Interviewer: The target is a 2'-5' RNA ligase superfamily protein from Chitinophagaceae: MEIPTIMGHQLTDRAVNTLNRYRLMAYPDMETELIIQAEQQYMQRRYRTALPVQPTGIVVAEFMAREDMEATLIRWMHRIISIQPSFRVNIQGFGALSSKQLYMRVQEQQPFQQLAGAMQVVDQYIRSYDCPPAKRFTHPCLPLTEAVPDEEFEKVVLEYAGRKLNLSFEVKELLLIRNRHAAETGKQINLFRLQPDRI

The starting nanobody, numbered sequentially like the target, is: QVKLQQSGGGLVQPGGSLRLSCAASESLSDFYLMGWYRQAPGNQRELVATITSEGYLNYADSVKGRFTISRDNAKNTVYLQMNNLEPGDTAVYYCNLEDDTDYSFTRTYWGQGTQVTVSS

Predicted starting complex, target first:
Amino acid sequence: MEIPTIMGHQLTDRAVNTLNRYRLMAYPDMETELIIQAEQQYMQRRYRTALPVQPTGIVVAEFMAREDMEATLIRWMHRIISIQPSFRVNIQGFGALSSKQLYMRVQEQQPFQQLAGAMQVVDQYIRSYDCPPAKRFTHPCLPLTEAVPDEEFEKVVLEYAGRKLNLSFEVKELLLIRNRHAAETGKQINLFRLQPDRI
Amino acid sequence: QVKLQQSGGGLVQPGGSLRLSCAASESLSDFYLMGWYRQAPGNQRELVATITSEGYLNYADSVKGRFTISRDNAKNTVYLQMNNLEPGDTAVYYCNLEDDTDYSFTRTYWGQGTQVTVSS
């Protein structure tokens, strides 16, 4: 696809371009997701938290780009991700943010940091086309709730300080989720397989 | 710890204008994304306009050419100038800031909301 530079406007004009939000996600397996959903349903019943409209996952990378860049980004991500090893994730314990969101603690940091580093080529590409810098994530976590109601938050923190959670799953694939208009439900537009373990 | 104080809004006739303000308790340079969302009764909260720390603008199609997002870093304030208002713009408007953080999910901060009513 050629962009005419003499006769018309470039799609890179910041004032008129629409950028989609893209998230590269690691999702738990089905058995783990069911356990997480049961916890989220408990939170809804007990503390009136909202149920999520989509399954929860670990964000590996997030960036903004025009839709016409999507095919090139997917080709690059295939090349990058296909040589990365699959790895196991262990979930132990809970945390809370000042935004009153709860999350589950991911024990393995280095595999996610390696994936974030591997995505640097994506950052270089989008910046060369006048897109915002990619958002880097070096602290993996798995969201449990949106903001807990203010009147319930102290109770939630107290209960969850003593609550035990031990989950484990393998990350064998990453999903690319596109959000048009950033605030809406995202759509899976691609799947990337990591290298299986070699024995 | 981040507090967002919204101001502006109110009742306006179709074709009128309003300016919404959102003052942050911290420097705007500490945030990755700043923006405005709106929610009409019975609807999901929808994006209206955003501006990144680098100055990238994004608008919902329904407001392009009528609304302008801007910021004043000296006042730590994000603005939404709304022109040629239509009854369909009636909603509670929320400002939103996203933290520039290393977490694998976004820390977000919301203003208290302000009602905009466009009477037909």
């Amino acid at each position: 696809m050629e962009i005419p530079t003499i006769m018309g406007h470039q799609l890179t004009d910041r004032a008129v371009n629409t950028l989609n939000r893209y998230r590269l996600m690691a999702y738990p397996d089905m058995e783990t997701e069911l356990i997480i959903q049961a916890e989220q349903q408990y939170m809804q019943r007990r503390y009136r938290t909202a149920l999520p409209v989509q399954p929860t996952g670990i964000v590996v990378a997030e960036f903004m780009a025009r839709e016409d860049m999507e095919a090139t980004l997917i080709r690059w991500m295939h090349r990058i991700i296909s040589i990365q090893p699959s790895f196991r994730v262990n979930i132990q314990g809970f945390g809370a943010l000042s935004s009153k969101q709860l999350y589950m603690r991911v024990q393995e940091q280095q595999p996610f940091q390696q994936l974030a580093g591997a995505m640097q080529v994506v950052d270089q590409y989008i910046r060369s086309y006048d897109c915002p810098p990619a958002k880097r994530f070096t602290h993996p976590c798995l969201p449990l709730t949106e903001a807990v109601p203010d009147e319930e938050f102290e109770k939630v923190v107290l209960e969850y300080a003593g609550r035990k959670l031990n989950l484990s799953f393998e990350v064998k694939e990453l999903l690319l989720i596109r959000n048009r208009h950033a605030a809406e439900t995202g759509k899976q537009i691609n799947l990337f397989r990591l290298q299986p373990d070699r024995i | 710890q981040v507090k967002l104080q919204q101001s502006g809004g109110g009742l306006v006739q179709p074709g009128g204008s309003l300016r919404l303000s959102c003052a942050a308790s911290e420097s705007l340079s500490d945030f990755y994304l700043m923006g405005w969302y709106r929610q009409a009764p019975g609807n999901q909260r929808e994006l209206v306009a955003t501006i990144t720390s680098e100055g990238y603008l994004n608008y919902a199609d329904s407001v392009k050419g009528r609304f302008t997002i801007s910021r004043d870093n000296a006042k730590n304030t994000v603005y939404l100038q709304m022109n040629n208002l239509e009854p369909g713009d009636t909603a509670v408007y929320y400002c939103n800031l996203e933290d520039d953080t290393d977490y694998s999910f976004t820390r977000t901060y919301w203003g208290q909301g302000t009602q905009v009513t466009v009477s037909s």

Designer: Every structure and outcome here is a model's prediction, and none comes from measuring binding.

Interviewer: What happens with Thr52Ser, Glu98Asp and Phe105Asp in the nanobody?

Designer: Computed binding drops sharply. Originally, Thr52 touches the target's Pro132, Glu98 forms a salt bridge with its Arg21, and Phe105 rests against its Leu97, Gln101, Cys141 and Pro143. The variant cannot be placed reliably. A charge in that largely nonpolar patch could be costly, but the substitutions can't be judged separately.

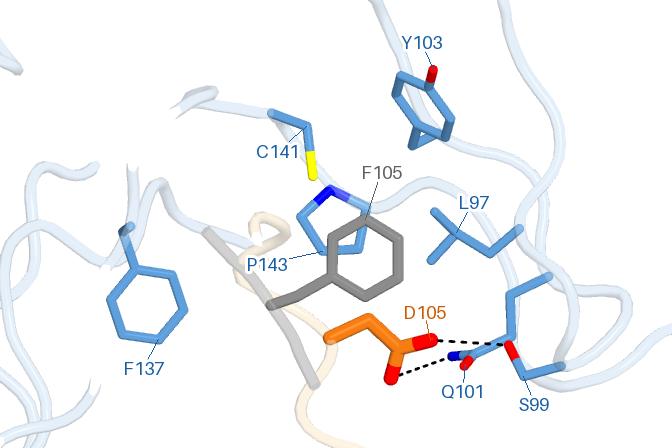
Phe105Asp near target Leu97, Cys141 and Pro143, with the old side chain gray, the new one orange and target residues blue. Only one of the repeated predictions is pictured each time, with dashes for its possible hydrogen bonds; the text follows the consensus of the predictions, so the two can differ.

Interviewer: And Tyr32Asn alone?

Designer: It is expected to hurt. Tyr32, in CDR1, lies against the target's Lys135, and with asparagine the docking becomes uncertain. A ring can cover a lysine's hydrocarbon stem, which a short amide probably does poorly.

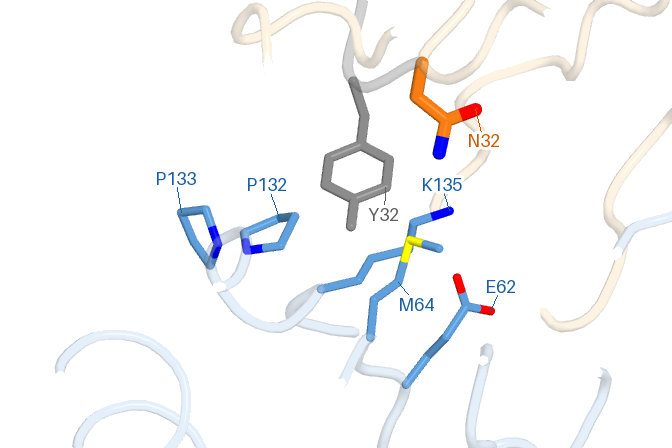
Tyr32Asn near target Lys135 and Pro133.

Interviewer: How about Tyr32Ser, Leu33Met and Phe105Leu?

Designer: They score far below the starting design. They alter the residues facing the target's Lys135, Met64 and Leu97 patch, respectively, and no dependable structure emerges. Losing the ring at 32 fits the previous step, though any of them could contribute.

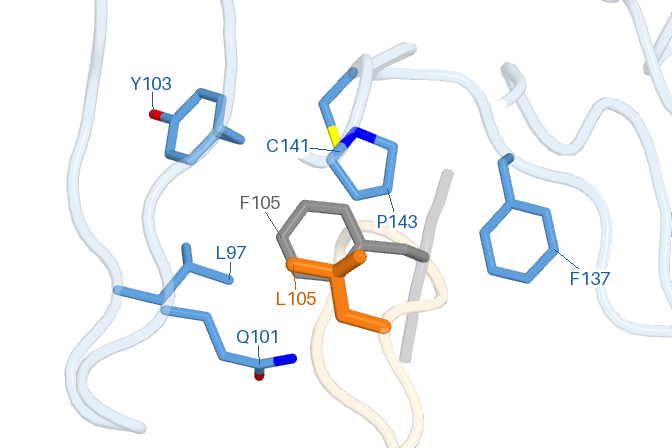
Phe105Leu near target Leu97, Cys141 and Pro143.

Interviewer: What about Tyr32Ser with Glu54Asp and Tyr103His?

Designer: By the model, that variant is much less likely to bind. Besides the Tyr32 contact, the original has Glu54 against the target's Pro133 and Tyr103 against its Leu97 and His139. All these side chains shrink, perhaps leaving gaps, but the new arrangement is too uncertain to tell.

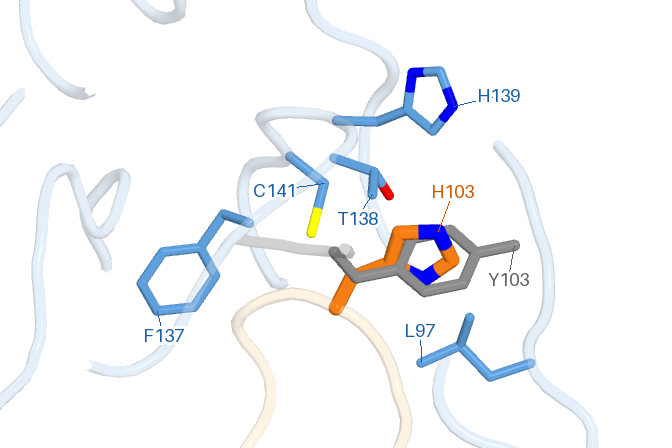
Tyr103His near target Leu97 and His139.

Interviewer: What does Leu33Pro do?

Designer: It is predicted to destabilize the complex severely. Leu33 makes a hydrophobic contact with the target's Met64, while the proline variant has no trustworthy placement. Proline restricts the backbone and lacks an amide hydrogen, so it may distort CDR1.

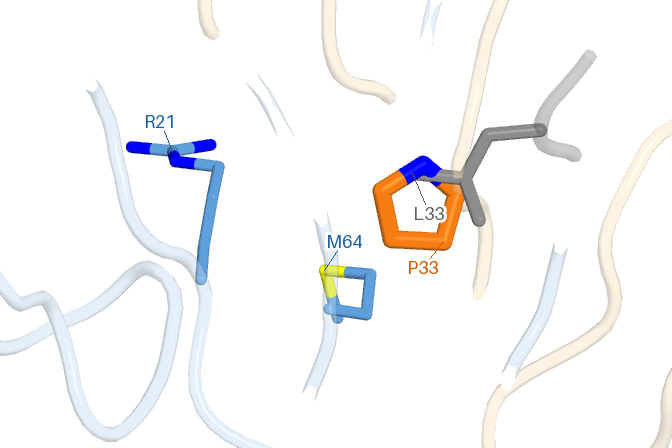
Leu33Pro near target Arg21 and Met64.

Interviewer: And Phe105Ile?

Designer: Computed binding goes up, making this the working design. In CDR3, Ile105 retains the target's Leu97, Cys141 and Pro143 as neighbors and trades its Gln101 for its Tyr103. A compact, branched side chain seems to fit this patch well. Elsewhere, the nanobody's Tyr37, Lys64 and Arg107 gain contacts, while its Asp102 loses a hydrogen bond to target Thr138.

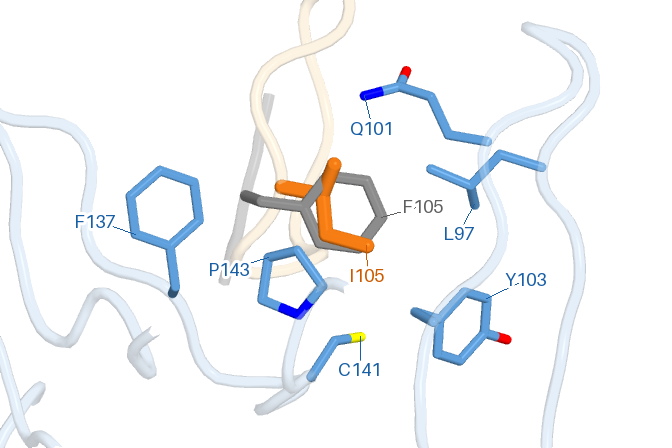
Phe105Ile near target Leu97, Tyr103, Cys141 and Pro143.

Interviewer: On that background, what do Leu33Tyr, Ser104Gly and Thr106Arg give?

Designer: Together they are predicted to stabilize the complex, and all are carried forward. Tyr33 keeps the contact with target Met64 and also reaches target Arg21. Gly104 gives up serine's contacts with the target's Val59, Phe137, His139 and Cys141, and its backbone hydrogen-bonds to target Arg23. Where Thr106 only grazed the surface, Arg106 forms a salt bridge with target Glu62, despite the like charges of Arg21, Arg23 and Lys135 nearby. This step cannot apportion the credit.

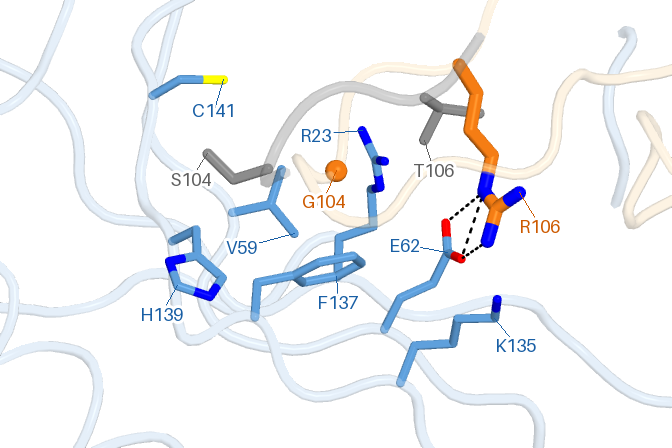
Ser104Gly and Thr106Arg near target Arg23, Glu62 and Phe137.

Interviewer: What about Asp30Ser?

Designer: Computed binding is essentially unchanged. Neither side chain makes a lasting contact from this CDR1 position, which probably explains it. Asp30 stays.

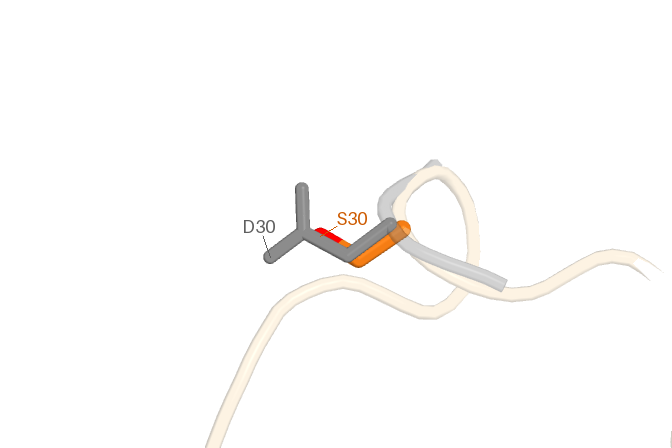
Asp30Ser, with no target residue close enough to draw.

Interviewer: And Arg106Gln?

Designer: It scores below the working design. Glutamine touches the target's Arg23 and makes a backbone hydrogen bond to its Gln101, but the salt bridge to its Glu62 is gone. The nanobody's Asp100 also ends up near that glutamate, an unfavorable pairing. The bridge seems to outweigh arginine's repulsion from its positive neighbors.

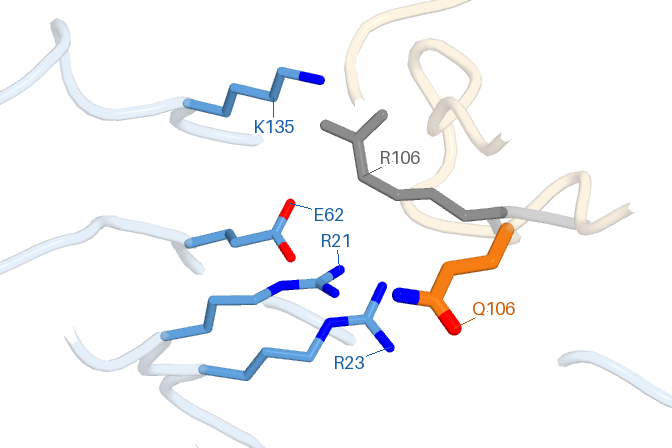
Arg106Gln near target Arg23 and Glu62.

Interviewer: How does Tyr33Asn fare?

Designer: The model finds it less likely to bind. Tyrosine spans the target's Arg21 and Met64, whereas asparagine only brushes Met64. The nanobody's Tyr32 and Thr52 now touch that methionine, apparently without making up for the ring's broad surface.

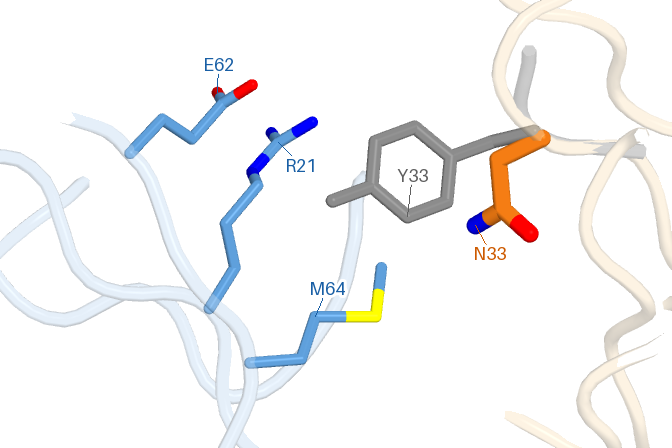
Tyr33Asn near target Arg21 and Met64.

Interviewer: What follows from Tyr32Phe, Arg106Phe and Arg107Asn?

Designer: A steep fall in computed binding, with no reliable docking. Phe32 keeps a ring, but Phe106 cannot form the salt bridge with target Glu62. Arg107, which hydrogen-bonded to the backbone of target Ser99 and touched Ala147, is replaced too. The missing bridge is a plausible contributor, given Arg106Gln.

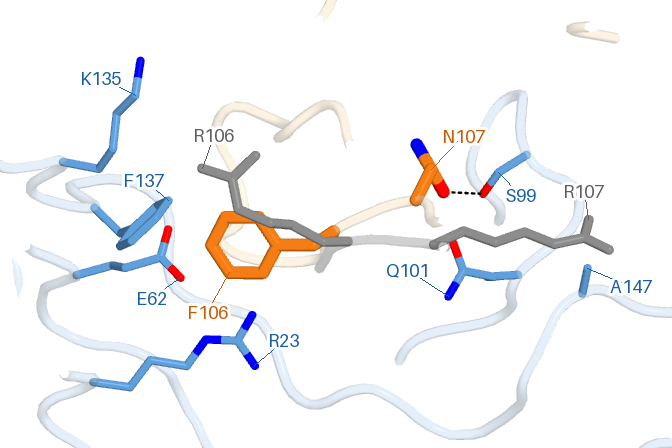
Arg106Phe and Arg107Asn near target Glu62, Ser99 and Ala147.

Interviewer: And Asp99His, Ile105Val and Arg107Leu?

Designer: That combination is expected to hurt. His99 loses aspartate's faint contact with target Ser99. Val105 still meets the target's Leu97, Cys141 and Pro143 but no longer its Tyr103, and Leu107 exchanges target Ser99 and Ala147 for Gln101. Valine may underfill the patch, though it isn't tested alone.

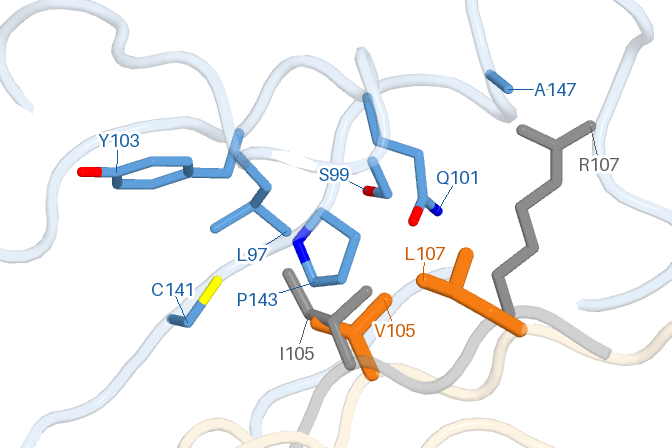
Ile105Val and Arg107Leu near target Leu97, Gln101 and Tyr103.

Interviewer: What about Tyr33Leu, Glu98Ile and Tyr109Ile?

Designer: They are predicted to destabilize the complex greatly. Leu33 makes no lasting contact, and Ile98 only skims target Arg21, where glutamate formed a salt bridge. Ile109 loses a marginal contact with target Ser99. The nanobody shifts, and its Tyr32 leaves target Lys135. Stripping Arg21 of both its ring and acid partners may be the main cost.

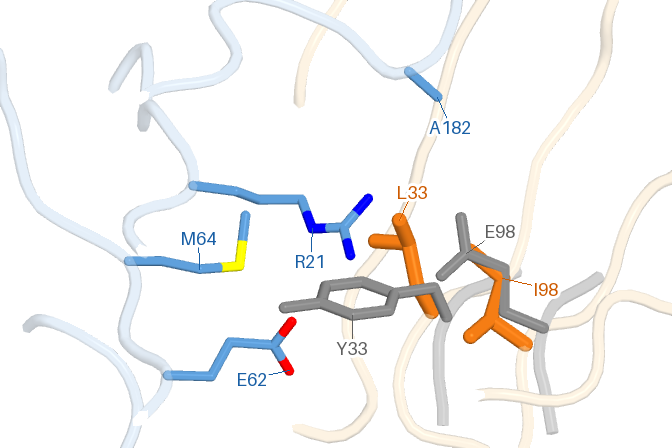
Tyr33Leu and Glu98Ile near target Arg21 and Met64.

Interviewer: How about Asn96Gln, Tyr103Gln and Gly104Val?

Designer: They score far below the working design, and the model cannot settle on a placement. Asn96 had little contact, but the nanobody's Tyr103 lay against the target's Leu97, His139 and Cys141, and Gly104's backbone bonded to target Arg23. Losing the ring or crowding the glycine's spot could each matter.

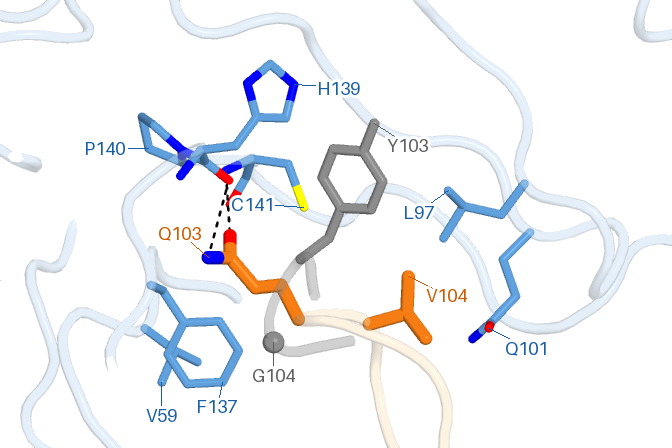
Tyr103Gln and Gly104Val near target Leu97, His139 and Cys141.

Interviewer: And Leu57Trp?

Designer: Computed binding goes down. In CDR2, leucine grazes the target's Arg14 and Ala15, and tryptophan just as lightly touches its Thr5, Asn17 and Thr18. Meanwhile, the nanobody's Asn58 and Arg107 lose hydrogen bonds to the backbone of target Leu19 and Ser99. The bulk seems to disturb existing contacts without finding a pocket.

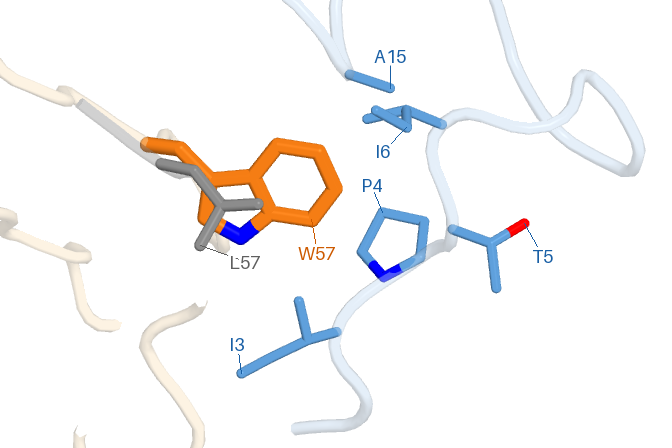
Leu57Trp near target Thr5 and Ala15, with the old binder overlaid on the new pose.

Interviewer: What does Arg107Ala do?

Designer: It is expected to help, and it joins the working design. Local contacts don't explain why: arginine's hydrogen bond to target Ser99 and contact with Ala147 give way to faint touches on Ser99 and Gln101. Elsewhere, the nanobody's Asn58 gains target Met64 and its framework Asp61 hydrogen-bonds to target Thr18, while its Tyr37 leaves target Ala182 and Ala183. A smaller side chain may let the whole interface settle differently.

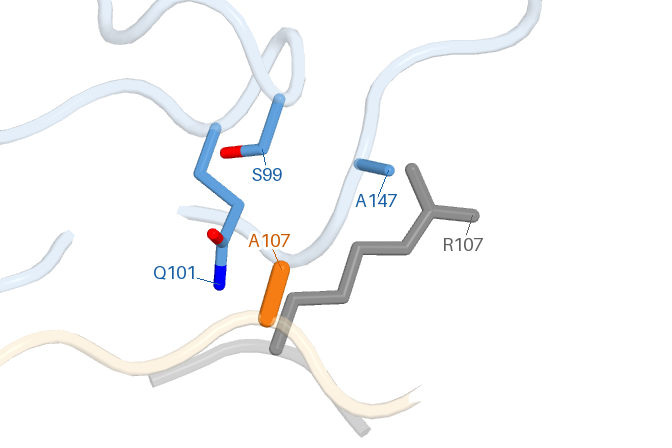
Arg107Ala near target Ser99, Gln101 and Ala147.

Interviewer: And Asp102Ser?

Designer: By the model, binding becomes less likely. Asp102 only brushes the target's Phe137 and His139, and serine has no lasting contact. Yet the nanobody shifts: Tyr56 leaves target Pro133, Asn58 leaves target Met64, and Asp61 loses its backbone bond to target Thr18. The aspartate may help hold CDR3 in shape.

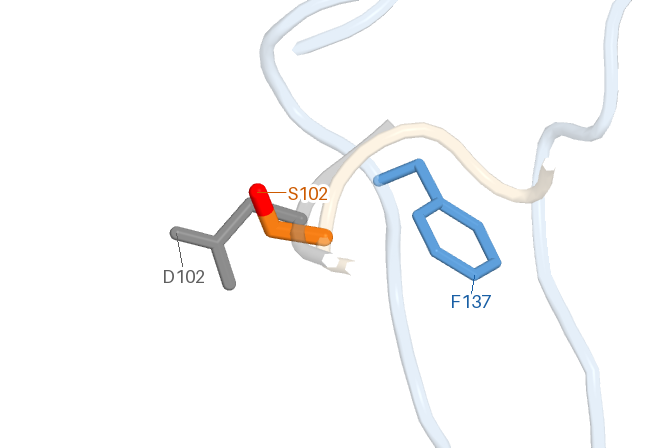
Asp102Ser near target Phe137.

Interviewer: What about Tyr56Val, Ala107Asp and Thr108Ser?

Designer: Computed binding falls a long way. Tyr56 covers the target's His9, Cys131, Pro132 and Pro133, whereas valine reaches only Pro132. Asp107 gains contact with target Leu97 and a hydrogen bond to Ser99, and Ser108 loses a faint touch on target Ala182. The nanobody also shifts. Losing the ring over the prolines is a likely contributor, though it isn't isolated.

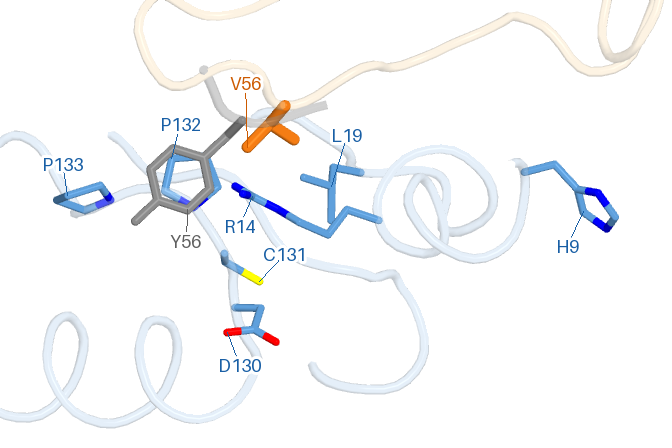
Tyr56Val near target His9, Cys131, Pro132 and Pro133.

Interviewer: Which design comes out best overall?

Designer: The one carrying Leu33Tyr, Ser104Gly, Phe105Ile, Thr106Arg and Arg107Ala. It scores far above the start, with a confidently modelled interface. Its sequence is: QVKLQQSGGGLVQPGGSLRLSCAASESLSDFYYMGWYRQAPGNQRELVATITSEGYLNYADSVKGRFTISRDNAKNTVYLQMNNLEPGDTAVYYCNLEDDTDYGIRATYWGQGTQVTVSS

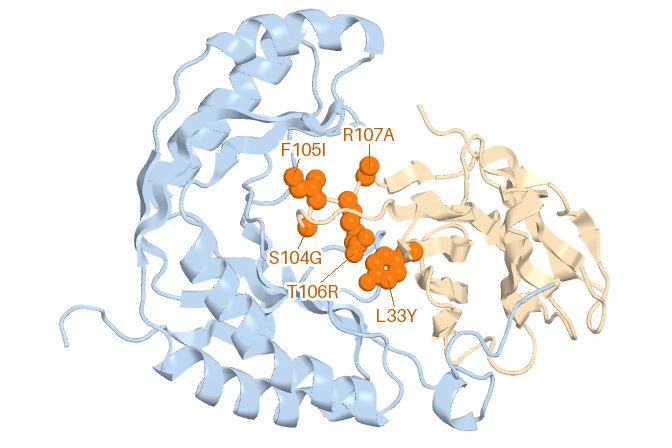
The final complex, with the target pale blue, the nanobody pale orange and side chains that differ from the start as orange spheres.

Interviewer: So what does this target want from a binder?

Designer: The predictions favor isoleucine at nanobody position 105, against the target's Leu97, Tyr103, Cys141 and Pro143. They favor tyrosines at 32 and 33, covering the target's Lys135, Arg21 and Met64, and, on less direct evidence, at 56 over the target's prolines and at 103 beside its Leu97 and His139.

The favored design also matches charges, pairing its Arg106 with target Glu62, Glu98 with target Arg21, and Asp100 with target Lys135, though only the first is tested alone. Its Asn58, Tyr59, Asp61 and Lys64 hydrogen-bond along the target's Val16 to Leu19 stretch.

The model prefers alanine to arginine at 107 and aspartate to serine at 102, so a residue's own contacts are an incomplete guide. It disfavors asparagine at 32 or 33, proline at 33, tryptophan at 57, and giving up the positive charge at 106.